The surface covered by the nanobody was a patch of loops and helices on a bacterial DUF2442 domain-containing protein, where acidic side chains and an arginine lay among hydrophobic residues. All structures and binding effects described here were computed, not measured.

Target sequence: MIWITEAEYIREYKIRLVFNTGAEGIADLEDVLKNDKREIFRLTAKPGNFTKFRVEADTLVWDTGLDLAPEFLFDCVKLGEMVRG

Starting nanobody: QVQLVESGGGLVQAGGSLRLSCAVSGRSSFRYPIGWFRQAPGKEREFVAGISSSGGTTYVADSAKGRFTISRDNAKNSVYLQMDSLKPEDTALYYCAADRFRGSDISTEPENYYYWGQGTQVTVSS

Predicted starting complex, target first:
Amino acid sequence: MIWITEAEYIREYKIRLVFNTGAEGIADLEDVLKNDKREIFRLTAKPGNFTKFRVEADTLVWDTGLDLAPEFLFDCVKLGEMVRG
Amino acid sequence: QVQLVESGGGLVQAGGSLRLSCAVSGRSSFRYPIGWFRQAPGKEREFVAGISSSGGTTYVADSAKGRFTISRDNAKNSVYLQMDSLKPEDTALYYCAADRFRGSDISTEPENYYYWGQGTQVTVSS
């Protein structure tokens, strides 16, 4: 069972995430936000909205109401360096 | 971490009915929109129906509209697909899946679904 413990905005659509396992890395959410056609993804992709997130209920939640699965976010970090910490 | 287990598949004659169940378990499992997909041999996985996390919004693919109904009982951690007026072209392996997005909007795209069940076979004889 995996969940997020910390989140820090880096730049563009990149957020550093720390997980309960101790793993950490950078999730690049650009493709996720641009490729999902649902309105909430479009709204969250706006620069003034993307940076307005918090860790709530064990995952990232944006002020727009976007709430992404922790395991999905873990896989997003996997493309970077999450497994090496 | 969400787990999904489908049941209720089987062999049925054309014009008949089946009810598929998807047992959804795991942390915060009630927060996920659930979709039913199907895959016939040699074909791509196809969206059938979806339901929001609360059950307040549903969407059924055109191929199944008027014949299939999706419902949700969060107290039982279950999602149901009622399949009426079945046709041979409905023969497929049926999967339930949970969206990577934990909200009310329903996606028809398989790539937006992160957690998948193993599937239950539905075979409709002519």

Numbering runs sequentially along each chain, without an antibody scheme. CDR3 supplied most of the starting interface, reaching from the target's D36 and R38, across its L66 to A69 loop, to the helix bearing E71, F72 and D75. Each candidate was compared with the parent sequence, the best design up to that point.

The CDR3 change D99F came out behind in the prediction. The aspartate had formed a salt bridge with the target's R38, which phenylalanine cannot do. The candidate could not be placed on the target with confidence, so its contacts were unknown.

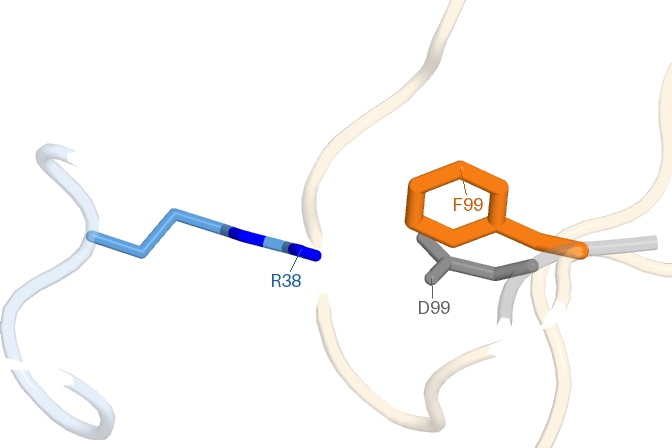
D99F beside the target's R38, with the old side chain gray, the new one orange and target residues blue. The close-ups each come from a single predicted structure, whose polar contacts are dashed; a bond that most other predictions lack is treated as absent in the text.

Y114M, also in CDR3, scored level with the parent sequence. Tyrosine had rested against the target's E71, F72 and D75, hydrogen bonding to the E71 backbone and to D75. Methionine kept only the packing on E71 and F72, suggesting that nonpolar contact was enough in this pose.

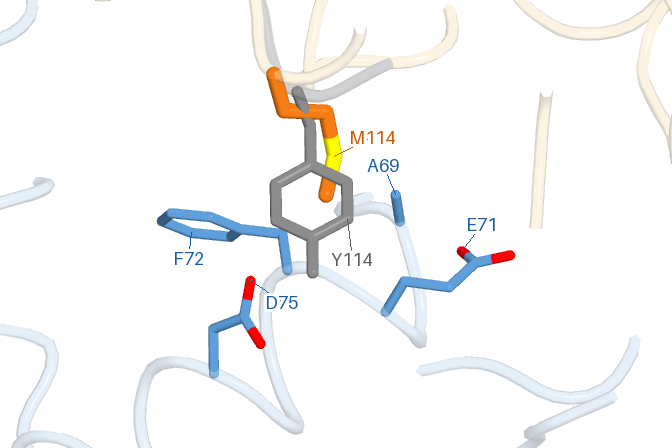
Y114M with the target's A69, E71, F72 and D75.

D105E left the ranking essentially unchanged. Both acids lay against the target's R38 without forming a salt bridge, and the extra methylene brought this CDR3 residue no new partner.

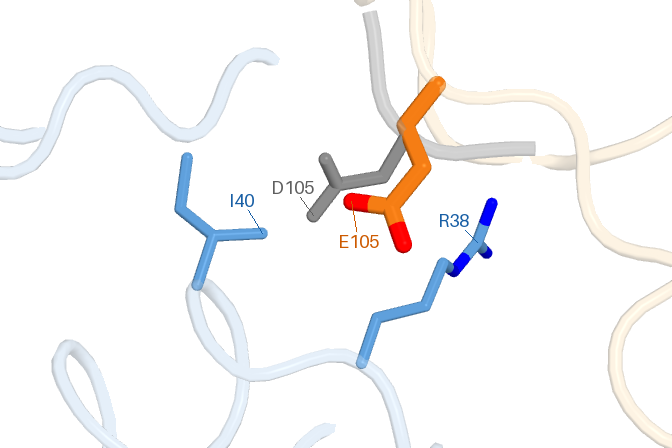
D105E near the target's R38 and I40.

With D99H, the nanobody was expected to be a weaker binder, and again no reliable pose emerged. Histidine is polar but offers the target's R38 no negative charge, so the lost salt bridge was a plausible cause.

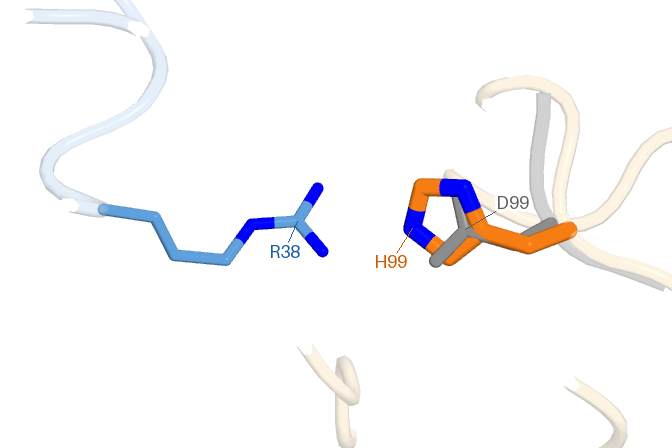
D99H and the target's R38.

I106N, in CDR3, came out far ahead in the prediction and became the parent sequence. Isoleucine had only grazed the target's R38, and asparagine made no consistent contact, but the interface shifted around them. The binder's V2 now met the target's E71, F101 met D67, and S104 hydrogen bonded to R38. The binder's R27 left the target's M1, while N112 and Y114 lost their hydrogen bonds to D36 and D75, respectively. Removing a poorly buried hydrophobic group may have let the loop settle differently, though the contacts alone did not explain so large a gain.

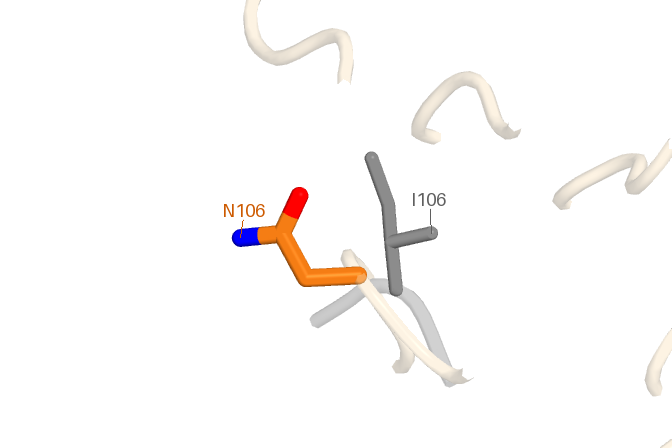
I106N, with the old binder laid onto the new pose and no target residue close enough to draw.

R100V ranked higher and was carried forward. This CDR3 arginine had formed a salt bridge with the target's D36 in the starting design, but in the parent sequence it only packed against F72 and made a main-chain hydrogen bond with A69. Valine preserved both, and the binder's Y114 gained a hydrogen bond to the target's D36. A compact nonpolar group probably suited the space beside F72 better than a long, unpaired charge.

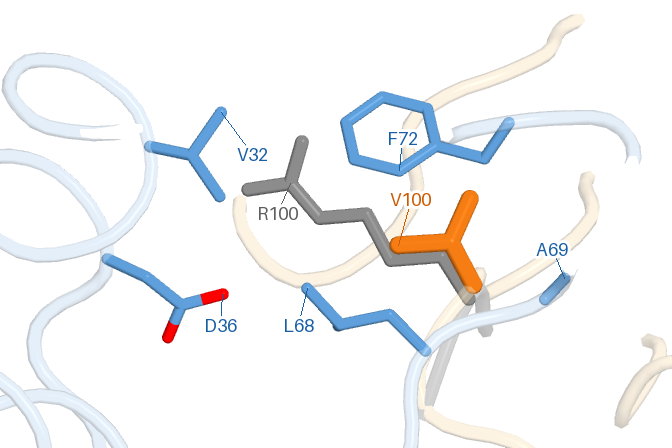
R100V among the target's V32, D36, L68, A69 and F72.

In CDR1, Y32F scored above the parent sequence and replaced it. The ring still lay against the target's A69 and E71, but gave up the hydroxyl's hydrogen bond to E71. The binder's S29 picked up a backbone hydrogen bond to that glutamate, so removing the hydroxyl may have let CDR1 engage it more comfortably.

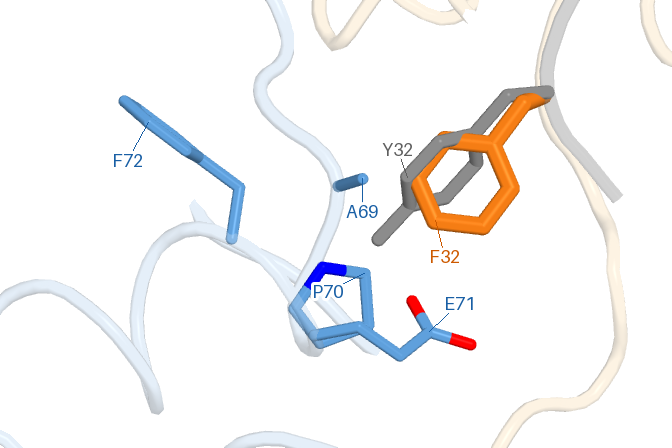
Y32F against the target's A69, P70, E71 and F72.

N112H made little difference to the predicted binding. Either residue at this CDR3 position packed against the target's R38 and made a backbone hydrogen bond to it, which needs no particular side chain. The binder's R102 lost touch with the target's P70 at no evident cost.

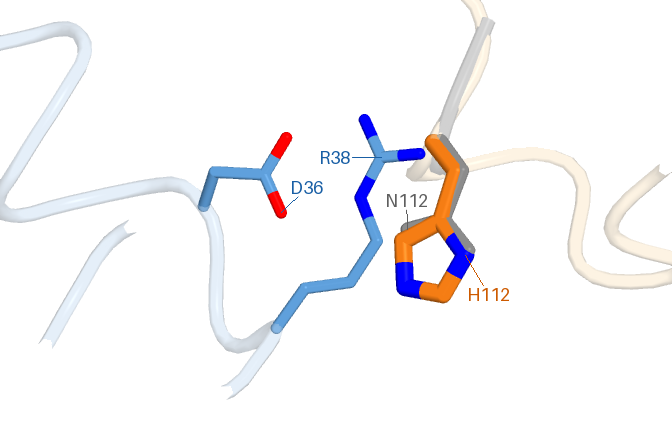
N112H with the target's D36 and R38.

The candidate with P110A ranked alongside the parent sequence. Neither residue made lasting contact with the target, and CDR3 apparently did not need proline's rigidity there.

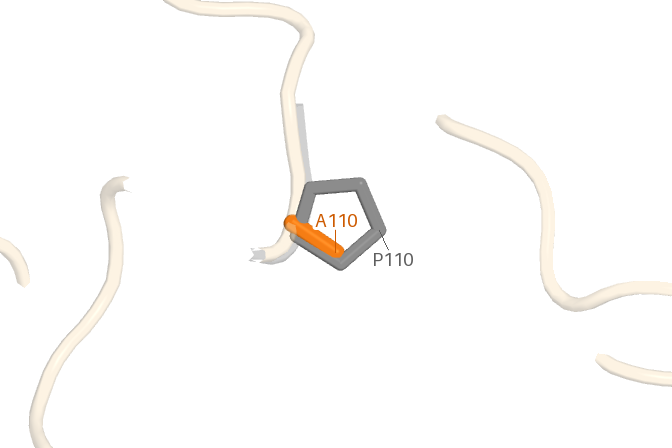
P110A, with no target residue near enough to be shown.

F101N scored below the parent sequence. The CDR3 phenylalanine had spanned the target's I40, F41, L66 and D67, whereas asparagine reached only F41 and L66. The binder's R102 and G103 each lost a backbone hydrogen bond to the target's D67, although R102 gained packing against it. A small polar amide was probably a poor cover for this hydrophobic patch.

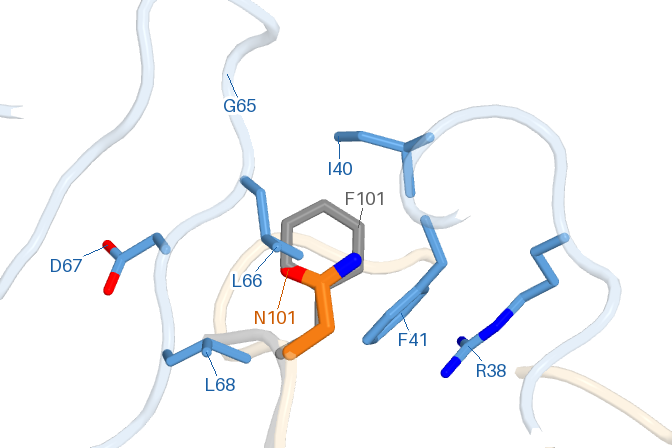
F101N at the target's I40, F41, L66 and D67.

T57S, in CDR2, came out even in the prediction. Neither threonine nor serine engaged the target, and the only contact lost was between the binder's R102 and the target's P70.

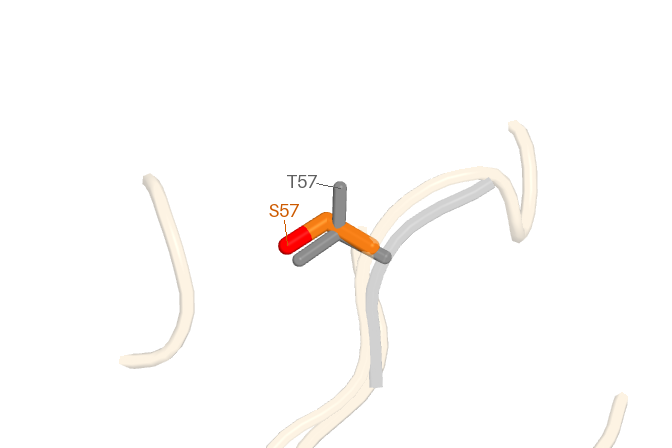
T57S, with no target residue within drawing range.

The charge reversal R102D ranked lower. This CDR3 arginine had formed a salt bridge with the target's D58, lain across T59, A69 and P70, and hydrogen bonded to D67 through the backbone. Aspartate retained a backbone hydrogen bond but put its negative charge beside that of D67, and the binder's S28 lost its hold on the target's E71. Repulsion and shorter reach probably both contributed.

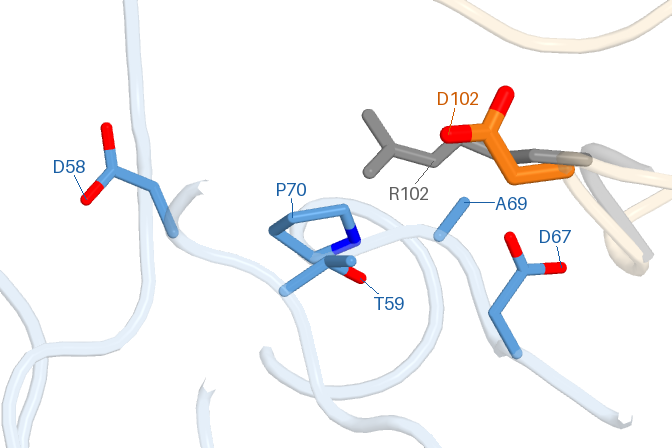
R102D with the target's D58, T59, D67, A69 and P70.

F101V was expected to be a weaker binder than the parent sequence. Like asparagine, valine touched the target's F41 and L66 but missed I40 and D67, with the same loss of backbone hydrogen bonds from the binder's R102 and G103. Hydrophobicity alone therefore seemed insufficient without the ring's size.

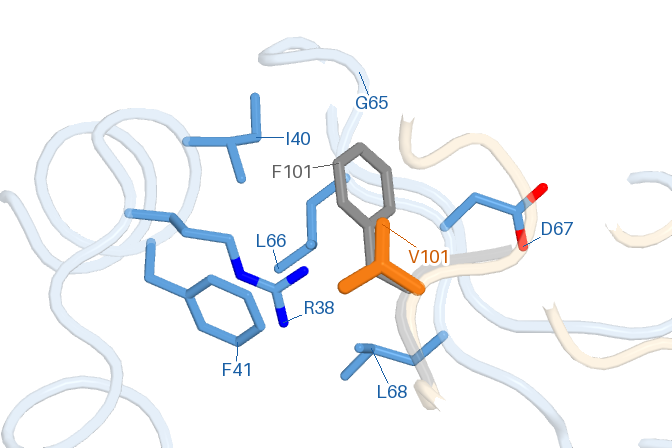
F101V at the target's I40, F41, L66 and D67.

D99Q came out behind in the prediction. Glutamine reduced the salt bridge with the target's R38 to a hydrogen bond. The binder's S29 also lost its contacts with the target's M1 and E71, and Y114 its hydrogen bond to D36. Together with the phenylalanine and histidine results, this pointed to a need for the negative charge itself.

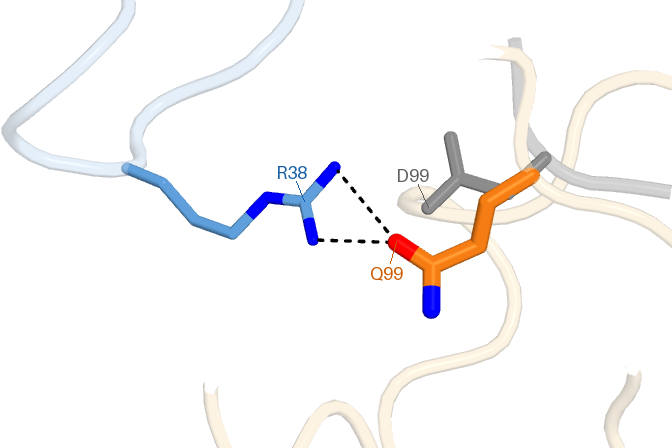
D99Q facing the target's R38.

For G103S, in CDR3, the ranking hardly moved. Serine kept glycine's backbone hydrogen bond to the target's D67 and added another through its hydroxyl. The binder's R102, however, lost a backbone hydrogen bond to D67 and its packing on A69, perhaps cancelling the gain.

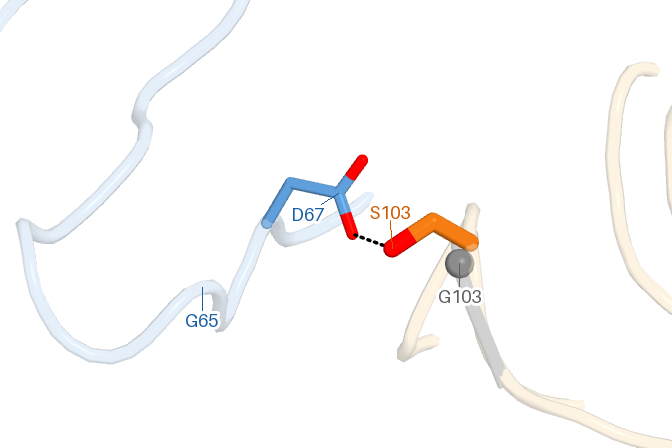
G103S beside the target's G65 and D67.

G103R scored about the same as the parent sequence. Arginine kept the backbone hydrogen bond, packed against the target's D67 and formed a salt bridge with it, while the binder's F101 lost contact with D67 and R102 with P70. As with serine, new interactions seemed to be offset by those of the neighbors.

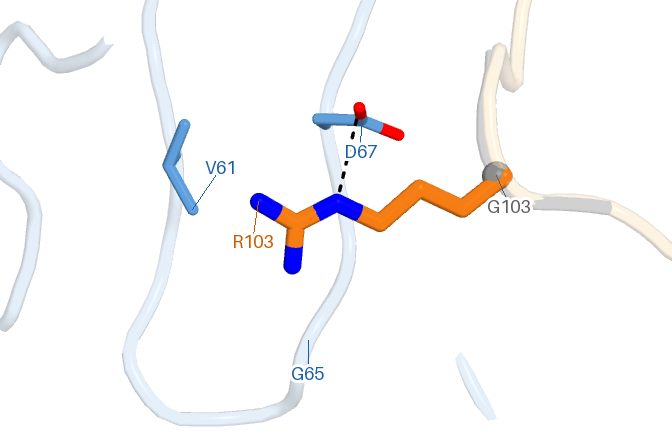
G103R with the target's V61, G65 and D67.

Y115N, at the end of CDR3, ranked far lower. By now the tyrosine lay against the target's F72 and hydrogen bonded to D75, while the shorter asparagine held no stable contact. The binder's S28 also left the target's E71, and R102 lost its A69 packing and a backbone hydrogen bond to D67, suggesting that the ring helped seat the wider interface.

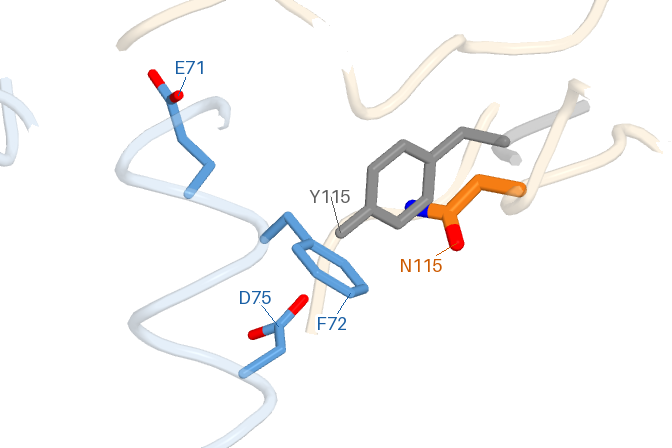
Y115N near the target's E71, F72 and D75.

Y115R came out well behind in the prediction too. Despite its complementary charge, arginine only brushed the target's D75 and did not replace the ring against F72. The binder's V100 gained contact with the target's F41, but R102 lost A69, P70 and a backbone hydrogen bond to D67. Length and charge apparently could not substitute for tyrosine's fit.

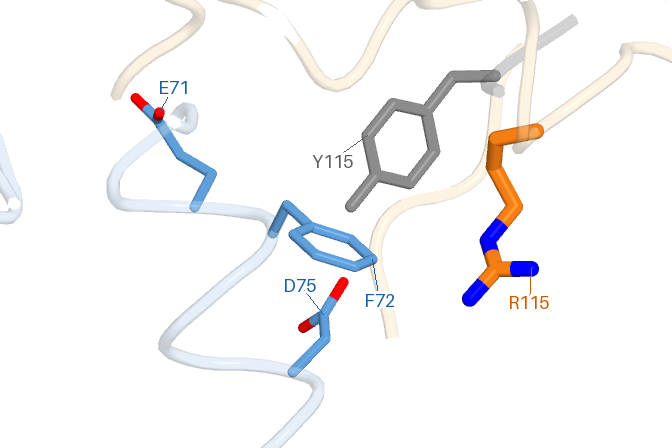
Y115R near the target's E71, F72 and D75.

V100W scored far below the parent sequence. Tryptophan kept valine's contacts with the target's A69 and F72, adding packing on F41 and a hydrogen bond to D36. Yet the binder's Y114 lost its own hydrogen bond to D36, and backbone hydrogen bonds from R102 to D67 and from N112 to R38 disappeared. The bulky indole probably crowded the surrounding loop out of position.

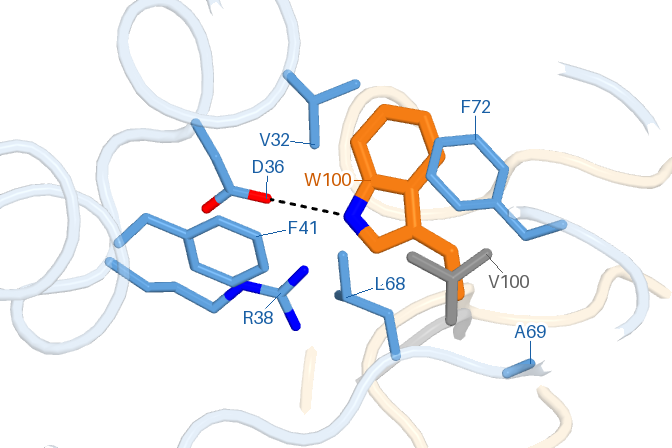
V100W among the target's D36, R38, F41, A69 and F72.

The best design carried I106N, R100V and Y32F. It ranked far higher than the starting nanobody, with a confidently predicted interface.

Final sequence: QVQLVESGGGLVQAGGSLRLSCAVSGRSSFRFPIGWFRQAPGKEREFVAGISSSGGTTYVADSAKGRFTISRDNAKNSVYLQMDSLKPEDTALYYCAADVFRGSDNSTEPENYYYWGQGTQVTVSS

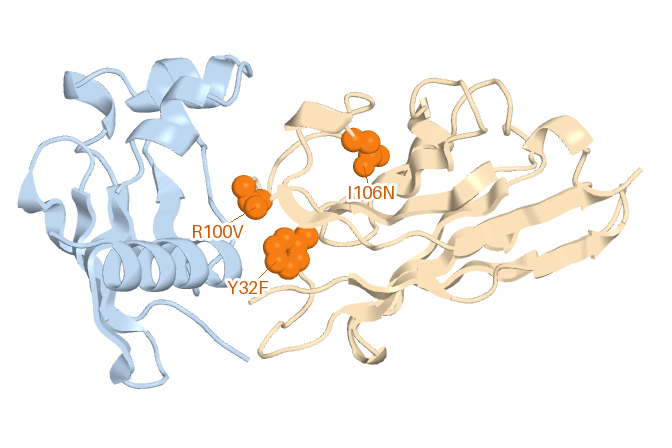
The whole final complex, with the target pale blue, the binder pale orange and the side chains that differ from the start as orange spheres.

Against this target, the predictions favored a CDR3 with an acid at 99 to pair with the target's R38, a large aromatic at 101 to cover I40, F41 and L66, and an arginine at 102 to reach D58. Tyrosine at 115 suited the target's F72 and D75. Binder position 100 did best with a compact nonpolar side chain, 106 with asparagine over isoleucine, and 32 with phenylalanine over tyrosine. Positions 57, 103, 105, 110, 112 and 114 tolerated the changes tried, without predicted benefit. The things to avoid were neutralizing 99, shrinking 101, putting an acid at 102, removing the ring at 115 and overfilling 100. Added side-chain contacts brought no predicted gain when they came at the expense of the backbone hydrogen bonds to the target's D67.